Student: The surface this nanobody covers on CutA, a divalent-cation tolerance protein from Shewanella, spans helices, strands and loops, mixing glutamates with aromatic rings.

The target sequence is: MQNKLLLVITTLPSKESATELAKELIEKKLAACIQISAPVCSIYLWQDKVCEEQEYQLQIKCTQACYSVLEQTISQRHPYQVPEIIAIAINDGLPEYINWVNEVTST

The starting binder is: QVQLVESGGGLVQAGGSLRLSCGASGTLASFNEVGWYRQASGKQRELVASINRNGYEYYADSVKGRFTISRDNAKNTVYLQMNSLKPEDTAVYYCKALSAEFRPSEDYWGQGTQVTVSS

How should I read the comparisons?

Tutor: All structures and binding outcomes here are computed by a model, not measured. Numbering runs sequentially along each chain, without an antibody scheme. Each variant edits the binder and is compared with the parent sequence, the best design so far.

Student: What happens with A to L at position 100 and S to N at position 105, both in CDR3?

Tutor: The pair is predicted to diminish binding. A100 rests against target Y80 and shares a backbone hydrogen bond with target Q81, while S105 touches target W46. Leucine may crowd that backbone pairing, but the variant has no reliable pose, and either edit could be responsible.

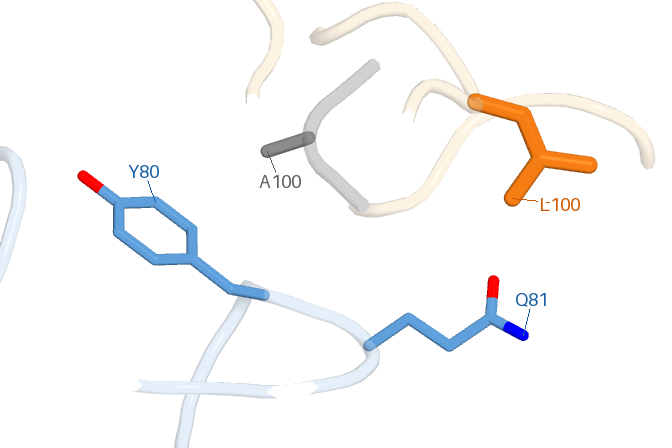
A to L at position 100, overlaid on the parent's pose near target Y80 and Q81, with the old side chain gray, the new orange and target residues blue. Here and below, any dashes link polar atoms that lie close in one sampled model; the description keeps to bonds found in a majority of the models.

Student: And N to T at position 54 with F to I at position 102?

Tutor: This variant scores below the parent sequence. N54 in CDR2 only grazes target S75 and Q76, and F102 in CDR3 leans on target V82. Both replacements branch near the backbone, which might strain the loops, though their placement is too uncertain to tell.

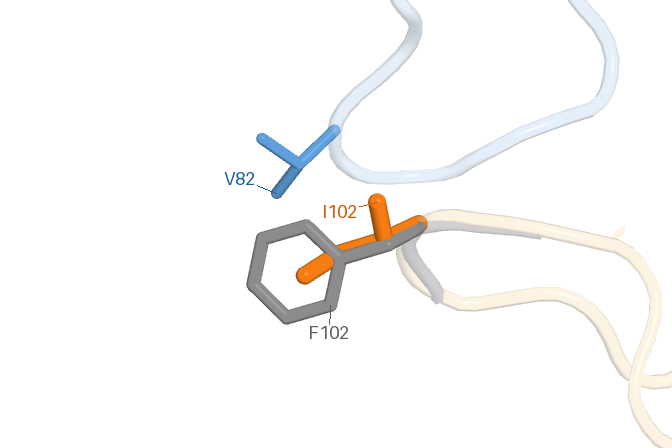
F to I at position 102, beside target V82.

Student: In CDR1, what about N to A at position 32 and E to M at position 33?

Tutor: They come out behind in the prediction. N32 brushes target P79 and Q81, and E33 lies against that proline. Two polar groups disappear, but without a dependable pose the contacts don't explain the result.

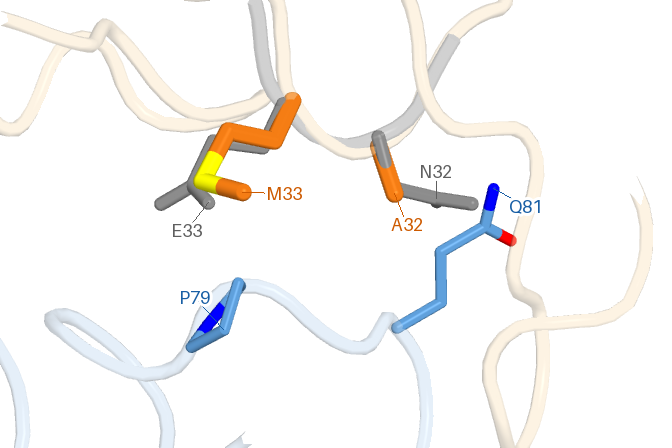
N to A at position 32 and E to M at position 33, near target P79 and Q81.

Student: What about R to Q at position 53 with S to T at position 105?

Tutor: These edits are predicted to boost binding, and both carry forward. In CDR2, R53 hydrogen-bonds to the backbone of target P79, Y80 and Q81, whereas Q53 keeps only the Y80 bond. T105 touches target W46 as serine does, and binder E101 gains packing against target Q81. That packing may help, but neither edit can be credited alone.

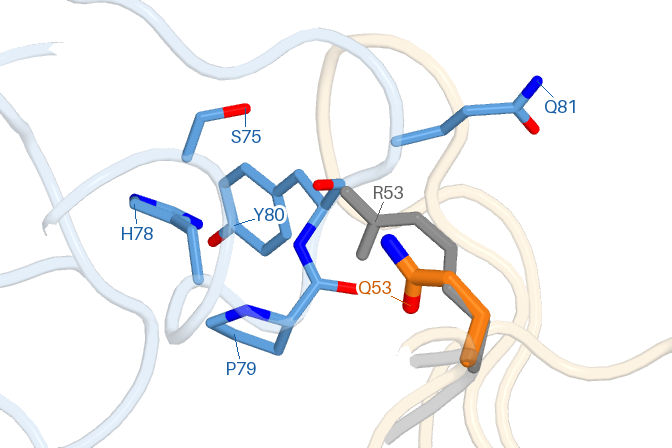
R to Q at position 53, beside target P79, Y80 and Q81.

Student: What does P to R at position 104 do?

Tutor: The modelled interaction gets stronger, making this the parent sequence. The CDR3 proline sits against target E53 and Y80, its backbone bonded to target Y44. Arginine still lies along target E53 and adds a salt bridge to it.

The pose also shifts. Binder N32 now hydrogen-bonds to the target's P79 backbone, E101 bonds to target W46, and F102 meets target Y44. Meanwhile, E33 leaves target P79, and N52 and Q53 lose their bonds to the backbone of target H78 and Y80, respectively. Both charge pairing and release from proline's rigidity may contribute.

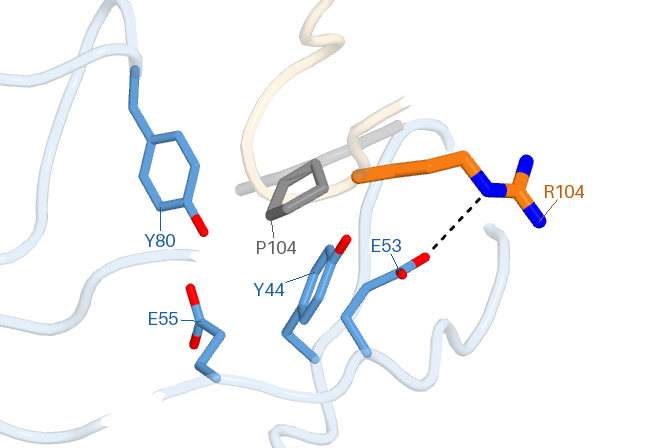
P to R at position 104, among target Y44, E53, E55 and Y80.

Student: How about F to L at position 102 plus R to S at position 104?

Tutor: That variant scores far below the parent sequence and cannot be placed with confidence. F102 nestles against target Y44 and W46, and R104 pairs with target E53. Leucine lacks the flat ring and serine the charge and reach, so either loss could matter.

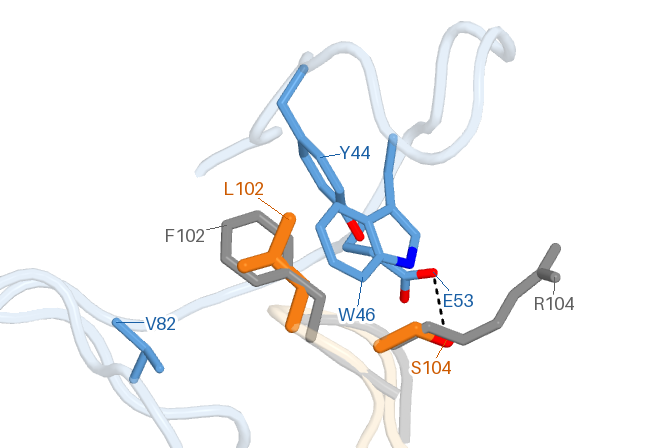
F to L at position 102 and R to S at position 104, near target Y44, W46 and E53.

Student: And Q to F at position 53 with Y to Q at position 58?

Tutor: This CDR2 pair comes out ahead in the prediction and joins the parent sequence. In the shifted pose, Q53 only skims target P79, Y80 and Q81, whereas F53 packs against them. Y58 hardly reaches target R77, whereas Q58 hydrogen-bonds to it and to target E20. A ring plausibly suits the loop's surface and an amide the charged helices, though their contributions aren't separated.

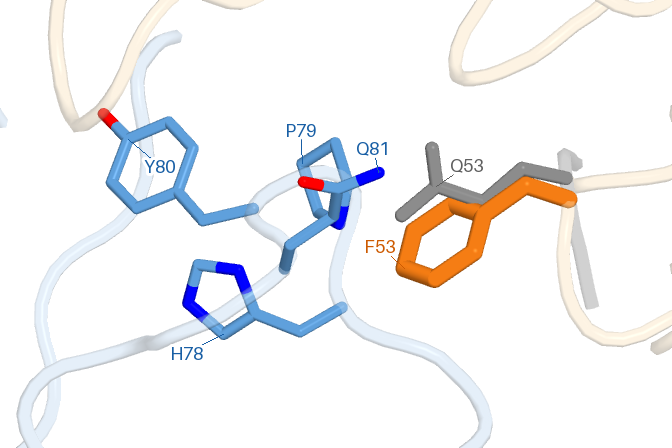
Q to F at position 53, beside target P79, Y80 and Q81.

Student: What follows from N to E at position 32 and Y to V at position 56?

Tutor: They are predicted to diminish binding greatly, leaving no trustworthy pose. N32 bonds to the target's P79 backbone, while Y56 in CDR2 bonds to target E24 and rests on target R77. Glutamate cannot donate a hydrogen bond as asparagine can, and valine is probably too short to replace the ring.

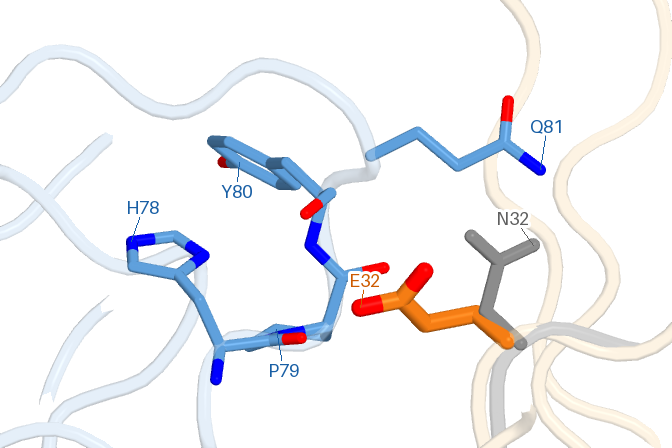
N to E at position 32, overlaid on the parent's pose near target P79 and Q81.

Student: What about N to Q at position 32 with R to Y at position 104?

Tutor: The modelled interaction gets much weaker. Q32 touches target Q81 instead of bonding to the target's P79 backbone. Y104 still contacts target E53 but forms no salt bridge. Packing apparently cannot replace these polar interactions, though which loss matters more is unclear.

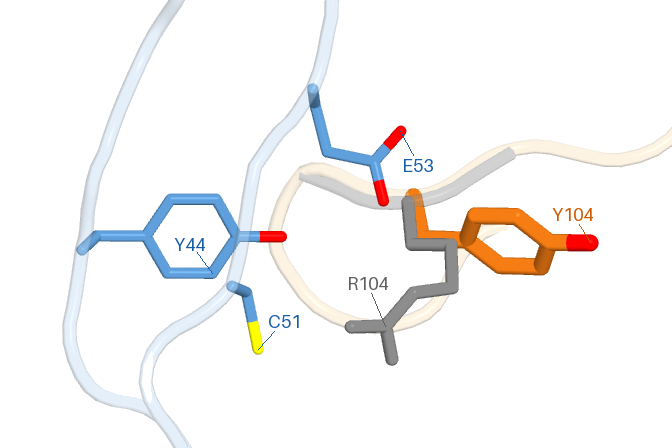
R to Y at position 104, near target Y44, C51 and E53.

Student: And N to D at position 52 alone?

Tutor: It comes out far behind in the prediction, with no convincing pose. N52 in CDR2 hydrogen-bonds to the backbone of target Q76 and R77. Aspartate is similar in size but negative and lacks the amide donor, so it probably sits poorly against backbone carbonyls.

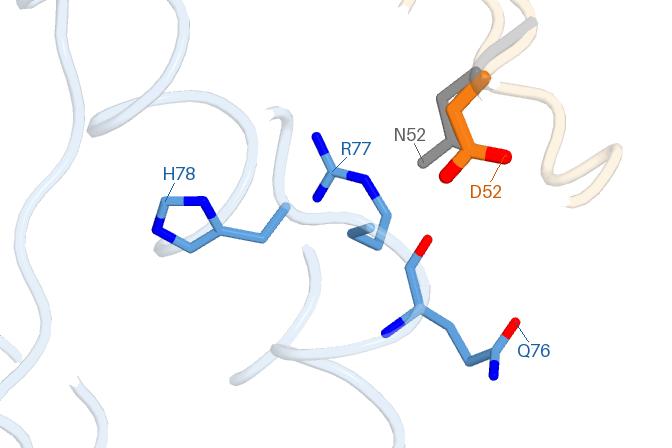
N to D at position 52, overlaid on the parent's pose near target Q76, R77 and H78.

Student: How does Y to K at position 56 fare?

Tutor: It scores far below the parent sequence. Lysine could in principle pair with target E24, tyrosine's hydrogen-bond partner, but it removes the ring from target R77 and brings a like charge nearby. That explanation is an inference, since the pose is unresolved.

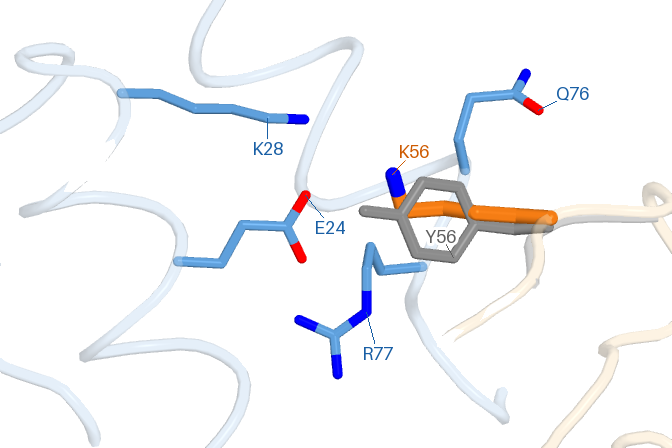
Y to K at position 56, overlaid on the parent's pose near target E24, K28 and R77.

Student: And Y to F at position 56?

Tutor: Predicted binding is about unchanged, and the parent sequence keeps tyrosine. F56 still lies on target R77, although the bond to target E24 goes, as does binder Q58's bond to R77. This suggests that the ring matters more than its hydroxyl.

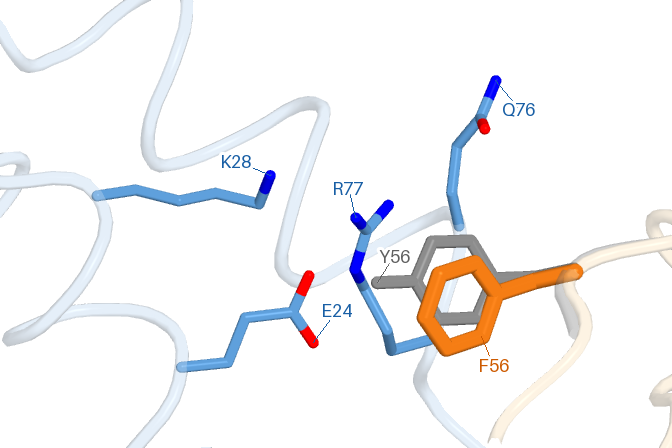
Y to F at position 56, near target E24 and R77.

Student: What about Q to E at position 58 with R to F at position 103?

Tutor: The modelled interaction gets far weaker, and no reliable pose emerges. R103 in CDR3 forms salt bridges with target E55 and E84, bonds to target T11, and packs against target Y44 and Y80. Phenylalanine cannot supply those polar contacts, and E58 might repel target E20, a partner of Q58.

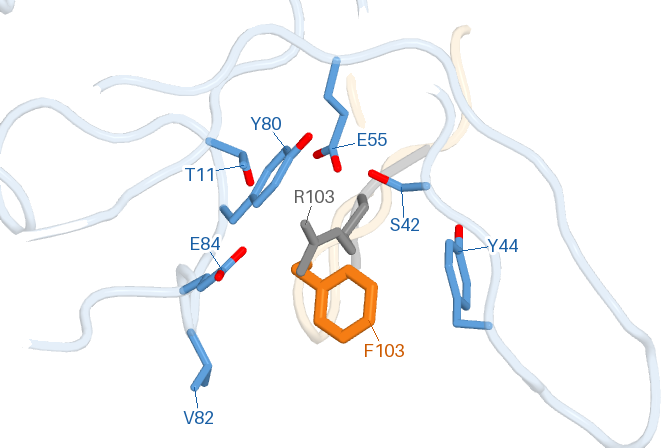
R to F at position 103, among target T11, Y44, E55, Y80 and E84.

Student: And F to W at position 53 with R to N at position 104?

Tutor: Together they are predicted to diminish binding. W53 gains a bond to the target's H78 backbone but stops packing on target Y80. N104 bonds through its backbone to target Y44 but lacks the salt bridge to target E53. Binder Q58, E101 and R103 also lose contacts, so the new bonds seem insufficient compensation.

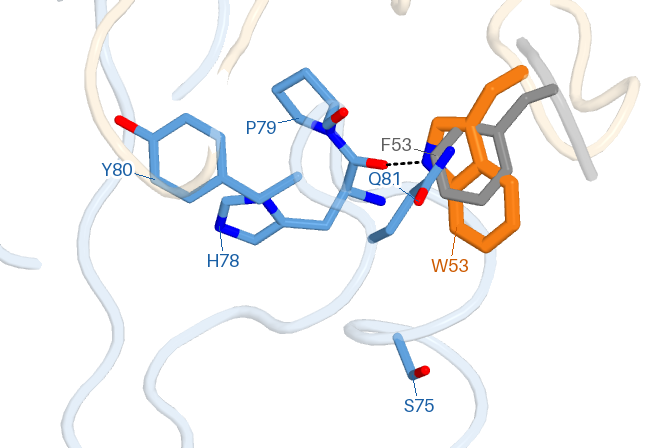
F to W at position 53, beside target H78, P79, Y80 and Q81.

Student: What happens with E to L at position 101 and F to W at position 102?

Tutor: The variant comes out far behind in the prediction. E101 hydrogen-bonds to target W46, and F102 fits against target Y44 and W46. Leucine's side chain cannot accept that bond, and tryptophan may be too bulky, but there is no credible pose to check.

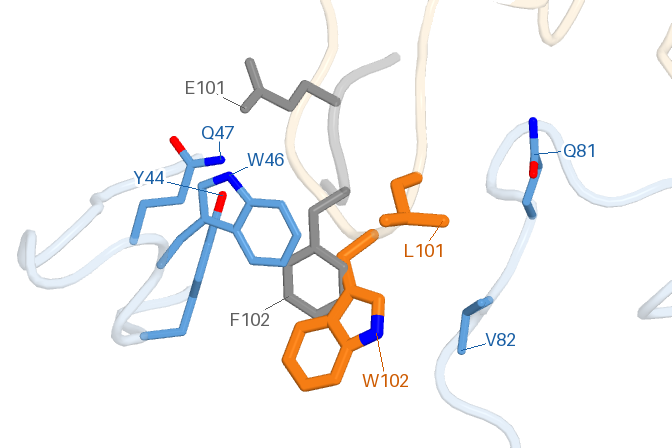
E to L at position 101 and F to W at position 102, near target Y44 and W46.

Student: How about T to L at position 105?

Tutor: It scores far below the parent sequence. T105 now touches target P13, and leucine keeps that contact while reaching target Y80. Binder E101 gains packing on target W46, and Q58 loses its bond to target R77. That bond also disappears with F56 at little cost, so the contacts don't explain this drop.

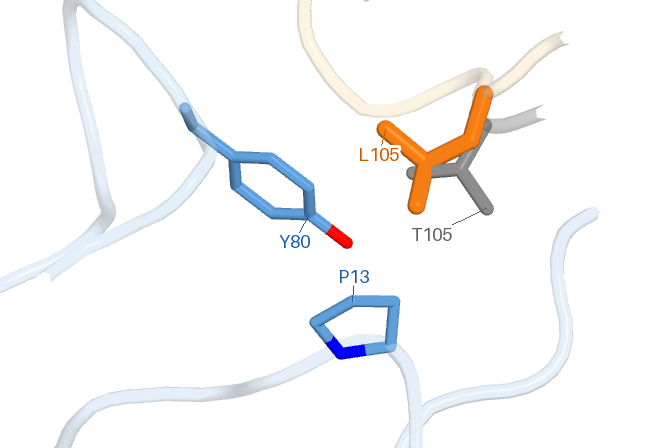
T to L at position 105, beside target P13 and Y80.

Student: And R to S at position 103?

Tutor: This edit is predicted to diminish binding sharply. Serine bonds to target Y44 and touches target Y80, but gives up the salt bridges to target E55 and E84 and the bond to target T11. New contacts from binder A100 and R104 don't compensate, suggesting that this acidic site needs a long, positive side chain.

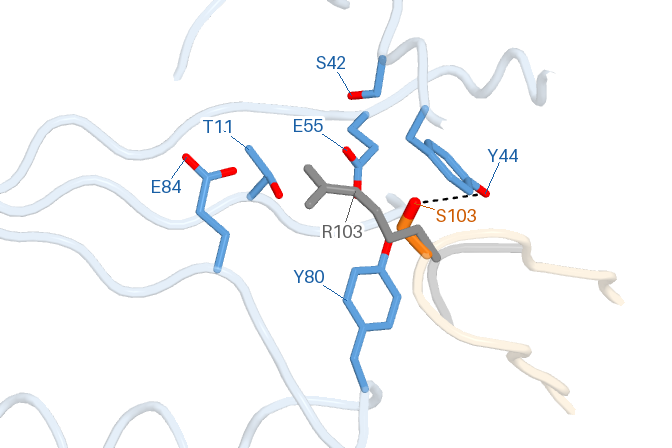
R to S at position 103, among target T11, Y44, E55, Y80 and E84.

Student: Which design is best overall?

Tutor: The one carrying R to F at position 53, Y to Q at position 58, P to R at position 104 and S to T at position 105. It scores far above the start, and its predicted interface is moderately confident.

Its sequence is: QVQLVESGGGLVQAGGSLRLSCGASGTLASFNEVGWYRQASGKQRELVASINFNGYEQYADSVKGRFTISRDNAKNTVYLQMNSLKPEDTAVYYCKALSAEFRRTEDYWGQGTQVTVSS

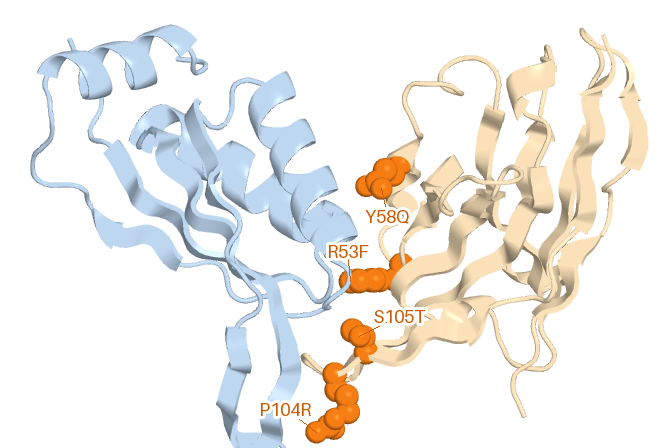
The final complex, with the target pale blue, the binder pale orange and side chains that differ from the start as orange spheres.

Student: So what does this target want from a binder?

Tutor: In CDR3, the predictions favor arginines at positions 103 and 104, the first facing target E55 and E84 and the second target E53. Beside them, they favor E101 bonding to target W46, F102 against target Y44 and W46, and a small residue at position 105.

In CDR2, they favor a phenyl ring at position 53 on the target's P79 to Q81 loop, and an aromatic at position 56 on target R77. Neutral amides complete the interface: N32 and N52 against the target's backbone, and Q58 between target E20 and R77. The preferences at positions 32, 53, 58, 101 and 102 are less certain because they rest on paired edits.

The predictions argue against removing either arginine, placing aspartate at position 52 or lysine at position 56, or enlarging position 105 to leucine.